Scientist: The target is a fungal protein, Altered inheritance of mitochondria protein 19, or possibly one domain of it.

Target sequence: MTTENTTQAVLDKLACSPYPSWVVSAMCAFAMPLSLRRLPGVPSFIQTPSFAAIFGGAGYVTSCGDYENGAGIATAWSITYLVLNVNKALRSKRPIPILMLTTVAGNGFIYGQKYFREYFA

Starting 74-residue minibinder: NEAAEILEEMIEAAEEKLEKNKGKMSPKKILAAKTIILGLKTALHVVETGDPEDEEVQELIPEAAYNTVVAANQ

Folding the sequences together gives this model.
Amino acid sequence: MTTENTTQAVLDKLACSPYPSWVVSAMCAFAMPLSLRRLPGVPSFIQTPSFAAIFGGAGYVTSCGDYENGAGIATAWSITYLVLNVNKALRSKRPIPILMLTTVAGNGFIYGQKYFREYFA
Amino acid sequence: NEAAEILEEMIEAAEEKLEKNKGKMSPKKILAAKTIILGLKTALHVVETGDPEDEEVQELIPEAAYNTVVAANQ
Repeated sequence: MTTENTTQAVLDKLACSPYPSWVVSAMCAFAMPLSLRRLPGVPSFIQTPSFAAIFGGAGYVTSCGDYENGAGIATAWSITYLVLNVNKALRSKRPIPILMLTTVAGNGFIYGQKYFREYFA
Repeated sequence: NEAAEILEEMIEAAEEKLEKNKGKMSPKKILAAKTIILGLKTALHVVETGDPEDEEVQELIPEAAYNTVVAANQ
């Protein structure tokens, strides 16, 4: 079974693309009305536009060929999103905040594995 | 606290890398590297205090958004 090598190749290709970061960015932007309504578990109205800009910019940096910095920003701010919002999202017991948390965690994994293996150090 | 130790090691390594390469980096690449470090330090602060609603953290997030947009504009 060689799926680990195939999986690694897919992860590396995703980490060099802007699309996972742009998915997270779009998710945060679409969550802004929910933040405005102060729904439980959704990040604050300060956070949602800020993270949308962070991940949108990280994707753009990656799209320009600067894979190291794009992956680094996406990784670091995925971690920060998680530490800021994990308890809020899980305690909400609502599907949207939990899905947002999961999507950001996936984004951090995609970029983090490449960033730490190949660019960090 | 293991999470805090890992974050401290990541921050130290990122700062060392930035300092060693700073003279060869464009201002936008320096800003991108500083934004990475800012994210790690923000996460460390939240882990150490246990307070995700801290005012310093809430102010850092919009700053990072601005820095990322500036770094993205070549």

Where do they meet?

Colleague: At a largely helical, hydrophobic site. Binder helix 1 meets target Phe116 and Phe120, helix 2 crosses target Ala76, Trp77 and Thr80, and helix 3 runs from target Ile46 to Tyr60. All structures and outcomes here are computed predictions, not laboratory measurements.

Scientist: Is the Gly39→Ala/Thr49→Asn/Pro52→Asp/Gln58→Glu design a weaker or stronger partner?

Colleague: Far weaker, it is predicted, so the start remains the current lead. Ala39 in helix 2 puts a methyl against target Ala76 and Trp77, perhaps crowding a close backbone approach. Binder positions 52 and 61 also lose target Leu84.

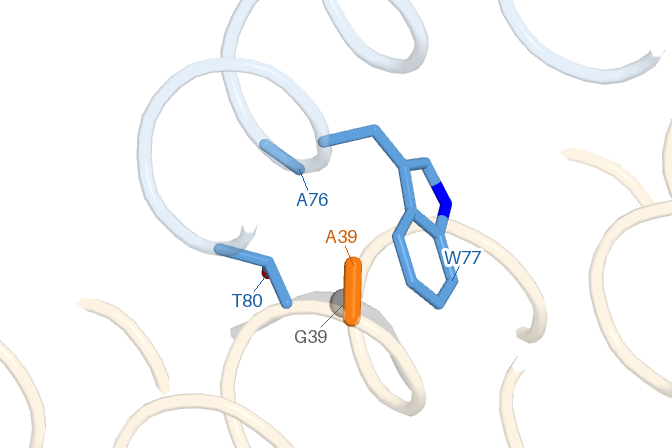
Gly39→Ala, old side chain gray and new orange, with target Ala76, Trp77 and Thr80 in blue. These views use one predicted model apiece and draw its polar contacts as dashes; a bond that most other predictions lack is treated as absent in the text.

Scientist: True or false: Leu40→Phe/Ala64→Gly would cost some binding.

Colleague: False; predicted binding rises, and this becomes the current lead. In helix 2, Leu40 meets target Ala76, whereas the larger ring also reaches Ile79, Tyr115 and Phe116. That may outweigh helix 3's reduced contact with target Trp77 at binder position 64.

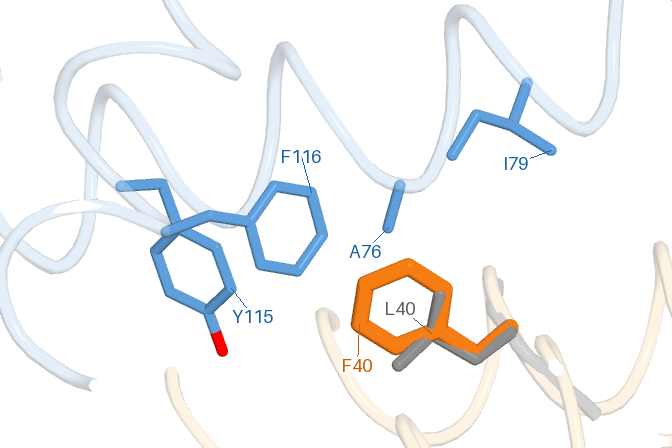
Leu40→Phe with target Ala76, Ile79, Tyr115 and Phe116.

Scientist: Should I prioritize Ala32→Leu/Phe40→Asn/Gln58→Glu?

Colleague: No, expected binding falls. Leu32 in helix 2 adds target Val61, but the binder's small, polar Asn40 gives up the ring's hydrophobic contacts, a likely cost.

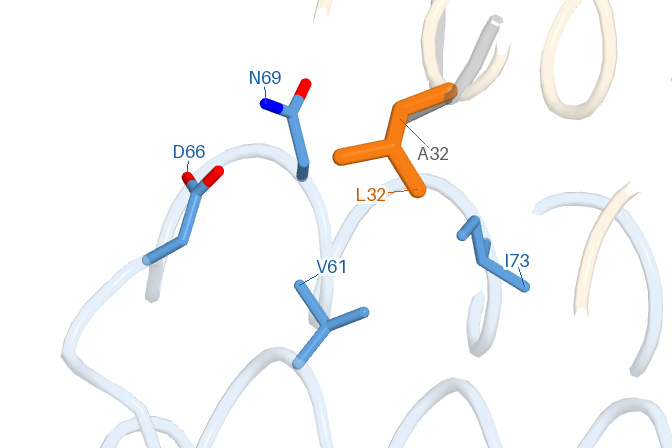
Ala32→Leu with target Val61 and Asn69.

Scientist: Does Met10→Phe/Ile36→Phe/Ala43→Gln make a better or worse binder?

Colleague: A worse one, as modelled. Gln43 adds hydrogen bonds to target Thr80 and the Ala76 backbone, but binder Phe40 loses target Tyr115 and Phe116. Bulkier neighbours on helix 2 may displace it.

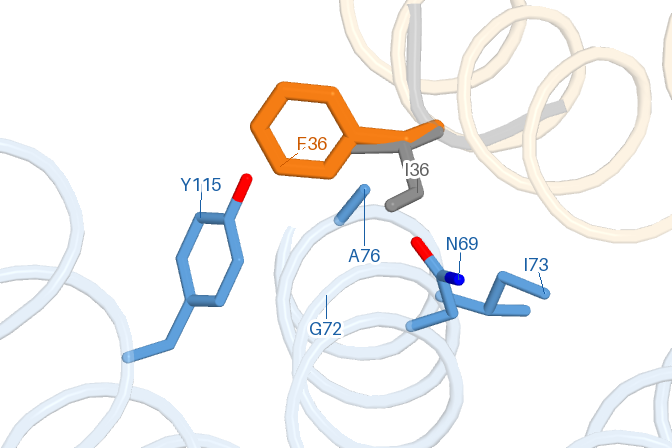
Ile36→Phe with target Gly72, Ala76 and Tyr115.

Scientist: Is Ala43→Ile/Gln58→Glu/Pro62→Val a weaker or stronger partner?

Colleague: Weaker, by prediction. Binder Ile43 reaches target Ile79 while binder Phe40 loses it, suggesting competition for space. In helix 3, Val62 only grazes target Ile46, where proline sits snugly.

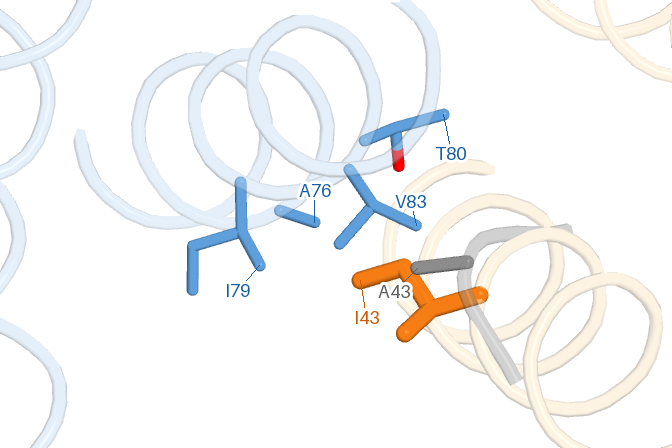
Ala43→Ile with target Ile79 and Thr80.

Scientist: True or false: Ala14→Gly/Gln74→Asp would sacrifice binding.

Colleague: True, a loss is predicted. Gly14 gains a backbone hydrogen bond to target Tyr119, but glycine may loosen helix 1. The binder's terminal residue 74 makes no lasting contact either way.

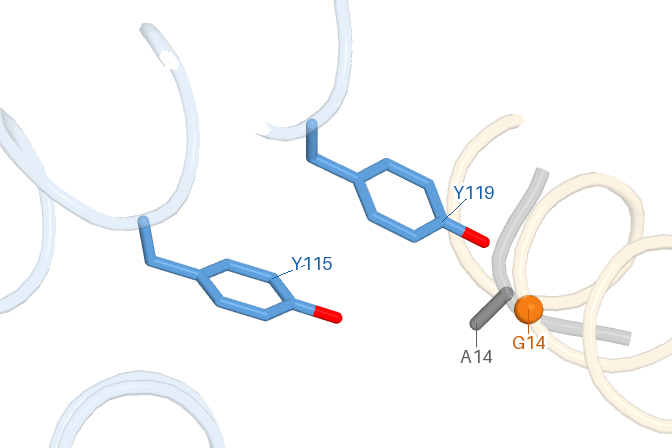
Ala14→Gly with target Tyr115 and Tyr119.

Scientist: Does Ile36→Thr/Gln58→Leu deserve priority?

Colleague: Not particularly; predicted binding is about level, so the current lead stays. Thr36 trades side-chain packing against target Ile73 for a hydrogen bond to its backbone, perhaps an even exchange. Position 58 in helix 3 remains peripheral.

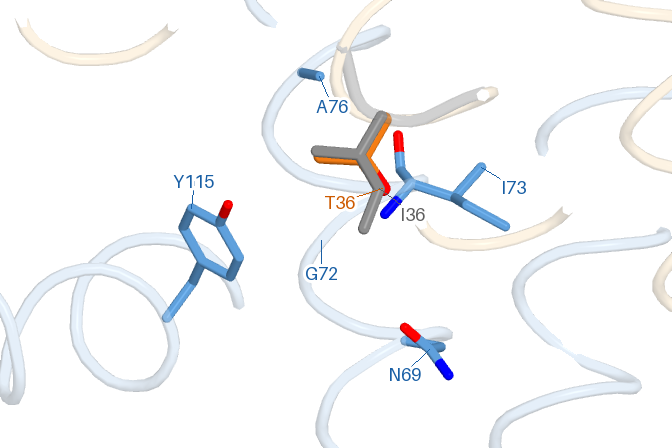
Ile36→Thr with target Gly72, Ile73 and Tyr115.

Scientist: Could you assess whether Met10→Leu/Gln58→Lys/Ala72→Val binds better or worse?

Colleague: Better, as computed, and it becomes the current lead. Leu10 in helix 1 keeps target Phe116 and adds Phe120. In helix 3, Lys58 settles against target Ile46, and Val72 offers target Gly57 and Tyr60 more hydrophobic surface. Any of them could contribute.

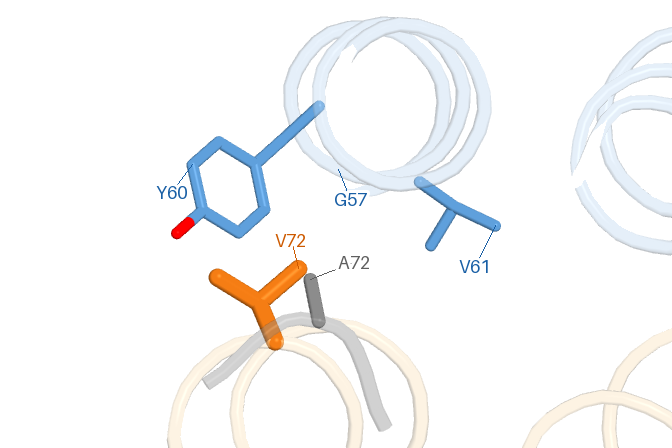
Ala72→Val with target Gly57, Tyr60 and Val61.

Scientist: Is the Lys28→Leu design weaker or stronger?

Colleague: Far weaker, in the prediction. This helix 2 lysine only brushes target Cys64, and leucine finds no stable partner. The contacts don't explain so large a drop.

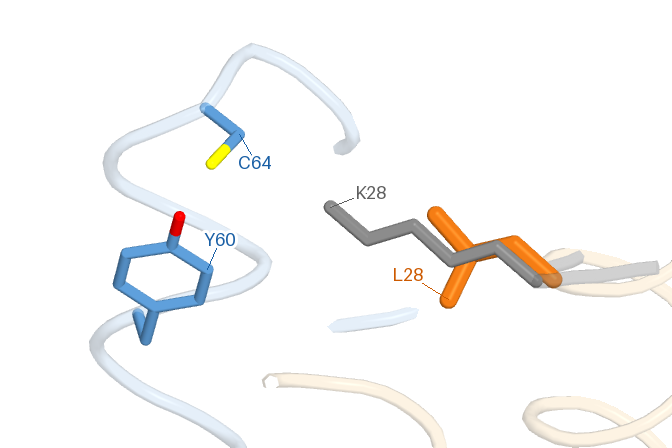
Lys28→Leu with target Tyr60 and Cys64.

Scientist: True or false: Ala14→Glu/Pro27→Glu/Lys28→Leu/Thr68→Ala would weaken binding.

Colleague: False; modelled binding improves, and all four enter the current lead. Binder position 14, previously unengaged, now hydrogen-bonds to target Tyr115 and rests against it. Glu27 makes no steady contact, and Ala68 in helix 3 keeps target Ile54 but loses Gly57. Since Lys28→Leu fares badly alone, its companions apparently offset or alter its effect.

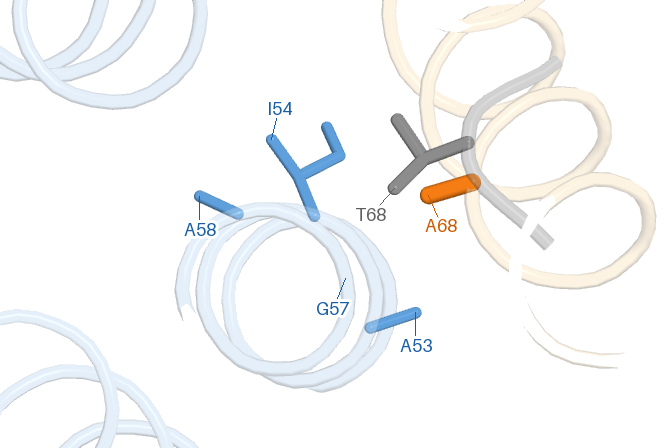
Thr68→Ala with target Ile54 and Gly57.

Scientist: Should I prioritize Glu14→Ala/Gly39→Ala/Tyr66→Phe?

Colleague: No, predicted binding drops sharply. The hydrogen bond to target Tyr115 disappears, and a methyl again presses against target Ala76 and Trp77. Both are plausible causes, while position 66 in helix 3 stays off the interface.

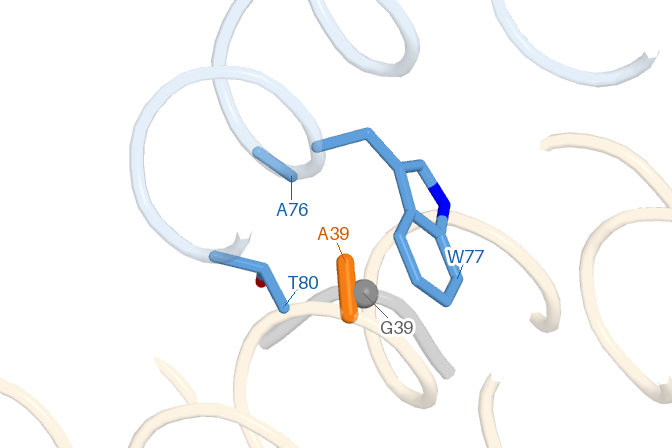
Gly39→Ala with target Ala76, Trp77 and Thr80.

Scientist: Does Lys29→Ser/Ala32→Ser/Lys58→Gln/Ala71→Gly make a better or worse binder?

Colleague: Worse, by prediction. Position 29 in helix 2 swaps a salt bridge with target Asp66 for a hydrogen bond to target Asn69, possibly a poor trade. Binder position 58 also largely releases target Ile46.

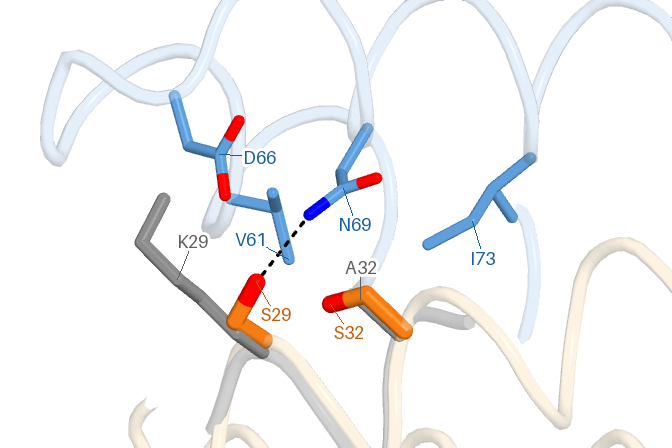
Ala32→Ser/Lys29→Ser with target Asp66 and Asn69.

Scientist: Is Ala32→Leu/Ala65→Asp a weaker or stronger partner?

Colleague: Much weaker, as modelled. Ala65 in helix 3 lies against target Ser50. Aspartate hydrogen-bonds to that serine, but burying a charge beside target Ala53 probably costs more. Binder Leu32, again reaching target Val61, may share the blame.

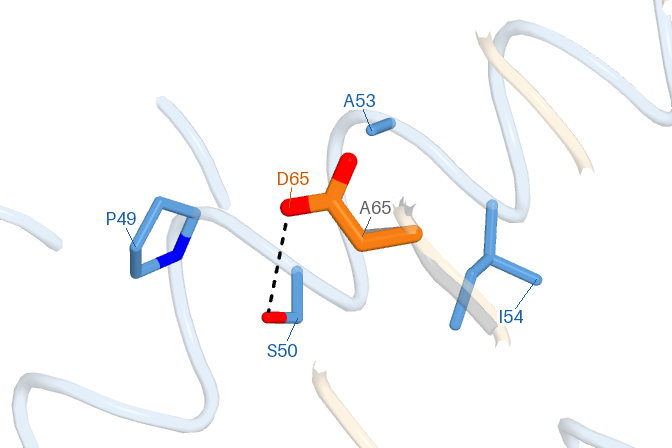
Ala65→Asp with target Ser50 and Ala53.

Scientist: True or false: Leu10→Ile/Leu38→Ala/Gly39→Leu/Ala71→Gly would cost binding.

Colleague: True, and the predicted loss is large. The binder cannot be placed reliably, so its new contacts are unknown. Leucine may not fit where binder Gly39 hydrogen-bonds through its backbone to target Thr80.

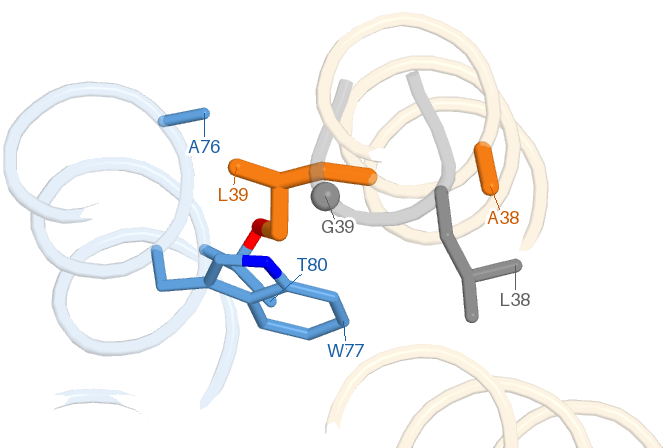
Gly39→Leu/Leu38→Ala with target Ala76, Trp77 and Thr80.

Scientist: Should Ala13→Leu/Leu38→Phe/Pro52→Asp/Pro62→Lys get priority?

Colleague: No particular reason; expected binding is similar, and the current lead stays. Asp52, in a binder loop, exchanges contact with target Leu84 for a salt bridge to target Lys88. That may balance the looser fit of binder Phe38 and Lys62 against target Trp77 and Ile46, respectively.

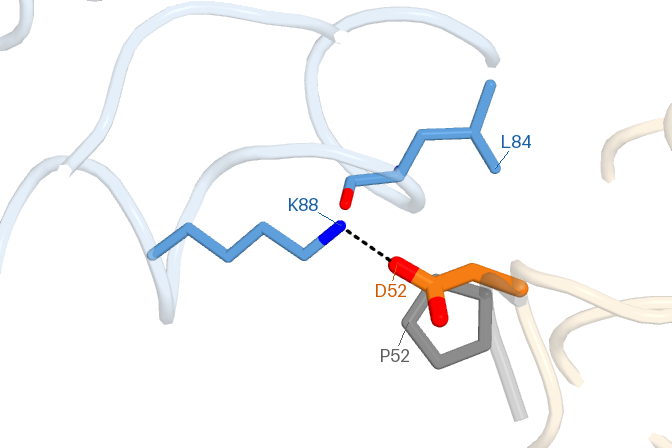
Pro52→Asp with target Leu84 and Lys88.

Scientist: Could you assess whether Ile6→Phe binds better or worse?

Colleague: Better, it is predicted, and it joins the current lead. Ile6 in helix 1 has no steady partner, whereas phenylalanine reaches target Phe116 and Phe120. This substitution stands alone, so aromatic packing is the likely explanation.

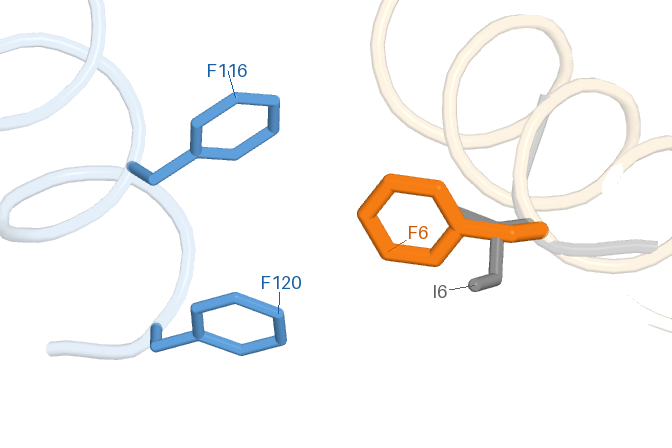
Ile6→Phe with target Phe116 and Phe120.

Scientist: Is the Leu38→Ala design weaker or stronger?

Colleague: Weaker, as computed. Leu38 in helix 2 leans on target Trp77, and alanine seems too short to cover that broad ring.

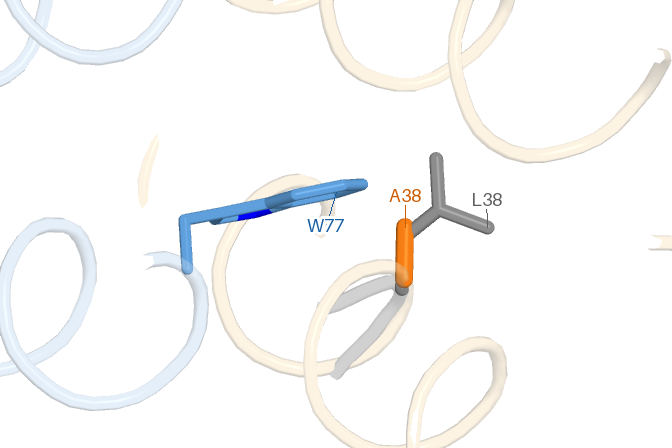
Leu38→Ala with target Trp77.

Scientist: True or false: Phe6→Leu/Glu14→Phe/Ile36→Val/Val69→Ile would reduce binding.

Colleague: True, predicted binding falls steeply. Binder position 6 loses both target phenylalanines, position 14 loses its hydrogen bond to target Tyr115, and the shorter Val36 loses target Asn69. These losses probably add up.

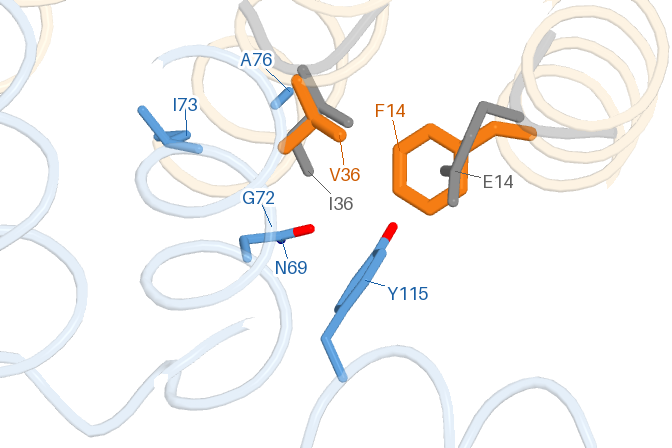
Ile36→Val/Glu14→Phe with target Asn69, Gly72, Ile73 and Tyr115.

Scientist: Should I prioritize Phe6→Pro/Glu9→Asp/Ala13→Gly/Ala68→Asn?

Colleague: No, expected binding is far lower. Binder position 6 loses its aromatic partners and position 13 loses target Tyr119, while proline and glycine may destabilize helix 1. Binder Asn68 gains a hydrogen bond to the target Ile54 backbone, apparently too little compensation.

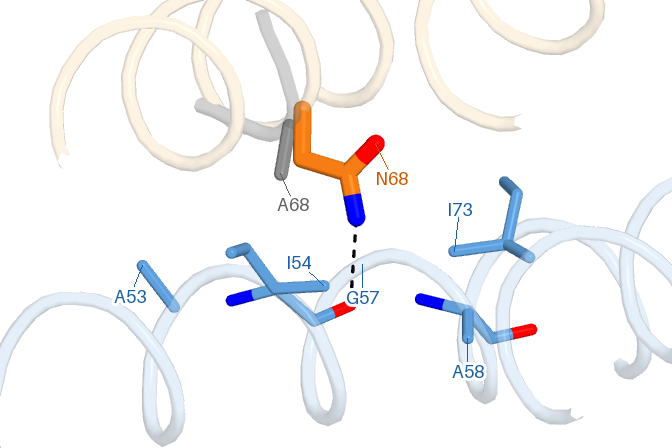
Ala68→Asn with target Ile54 and Gly57.

Scientist: Which design is best overall?

Colleague: The one carrying Ile6→Phe/Met10→Leu/Ala14→Glu/Pro27→Glu/Lys28→Leu/Leu40→Phe/Gln58→Lys/Ala64→Gly/Thr68→Ala/Ala72→Val. It is predicted to bind far better than the start, with a confidently modelled interface.

Final sequence: NEAAEFLEELIEAEEEKLEKNKGKMSELKILAAKTIILGFKTALHVVETGDPEDEEVKELIPEGAYNAVVAVNQ

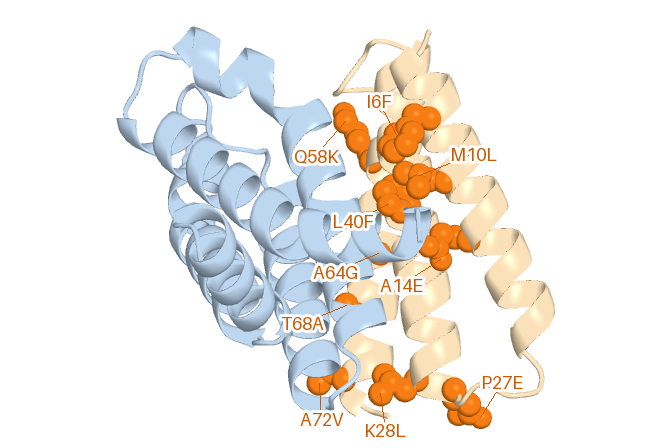
The final complex, target pale blue and binder pale orange, with side chains that differ from the start as orange spheres.

Scientist: What does this target want from a binder?

Colleague: The predictions favor hydrophobic cover for its aromatic residues. The clearest cases are binder Phe6 against target Phe116 and Phe120, and binder Leu38 against target Trp77. Grouped substitutions also support binder Leu10, Phe40 and Val72, along with Lys58 against target Ile46, Glu14 hydrogen-bonding to target Tyr115, and Lys29 pairing with target Asp66.

Where the helices approach closely, they favor small binder residues: Gly39 and Ala43 by target Thr80, and Ala65 by target Ser50. They disfavor designs that put bulk or charge there, or proline or glycine in helix 1, even when a new hydrogen bond forms.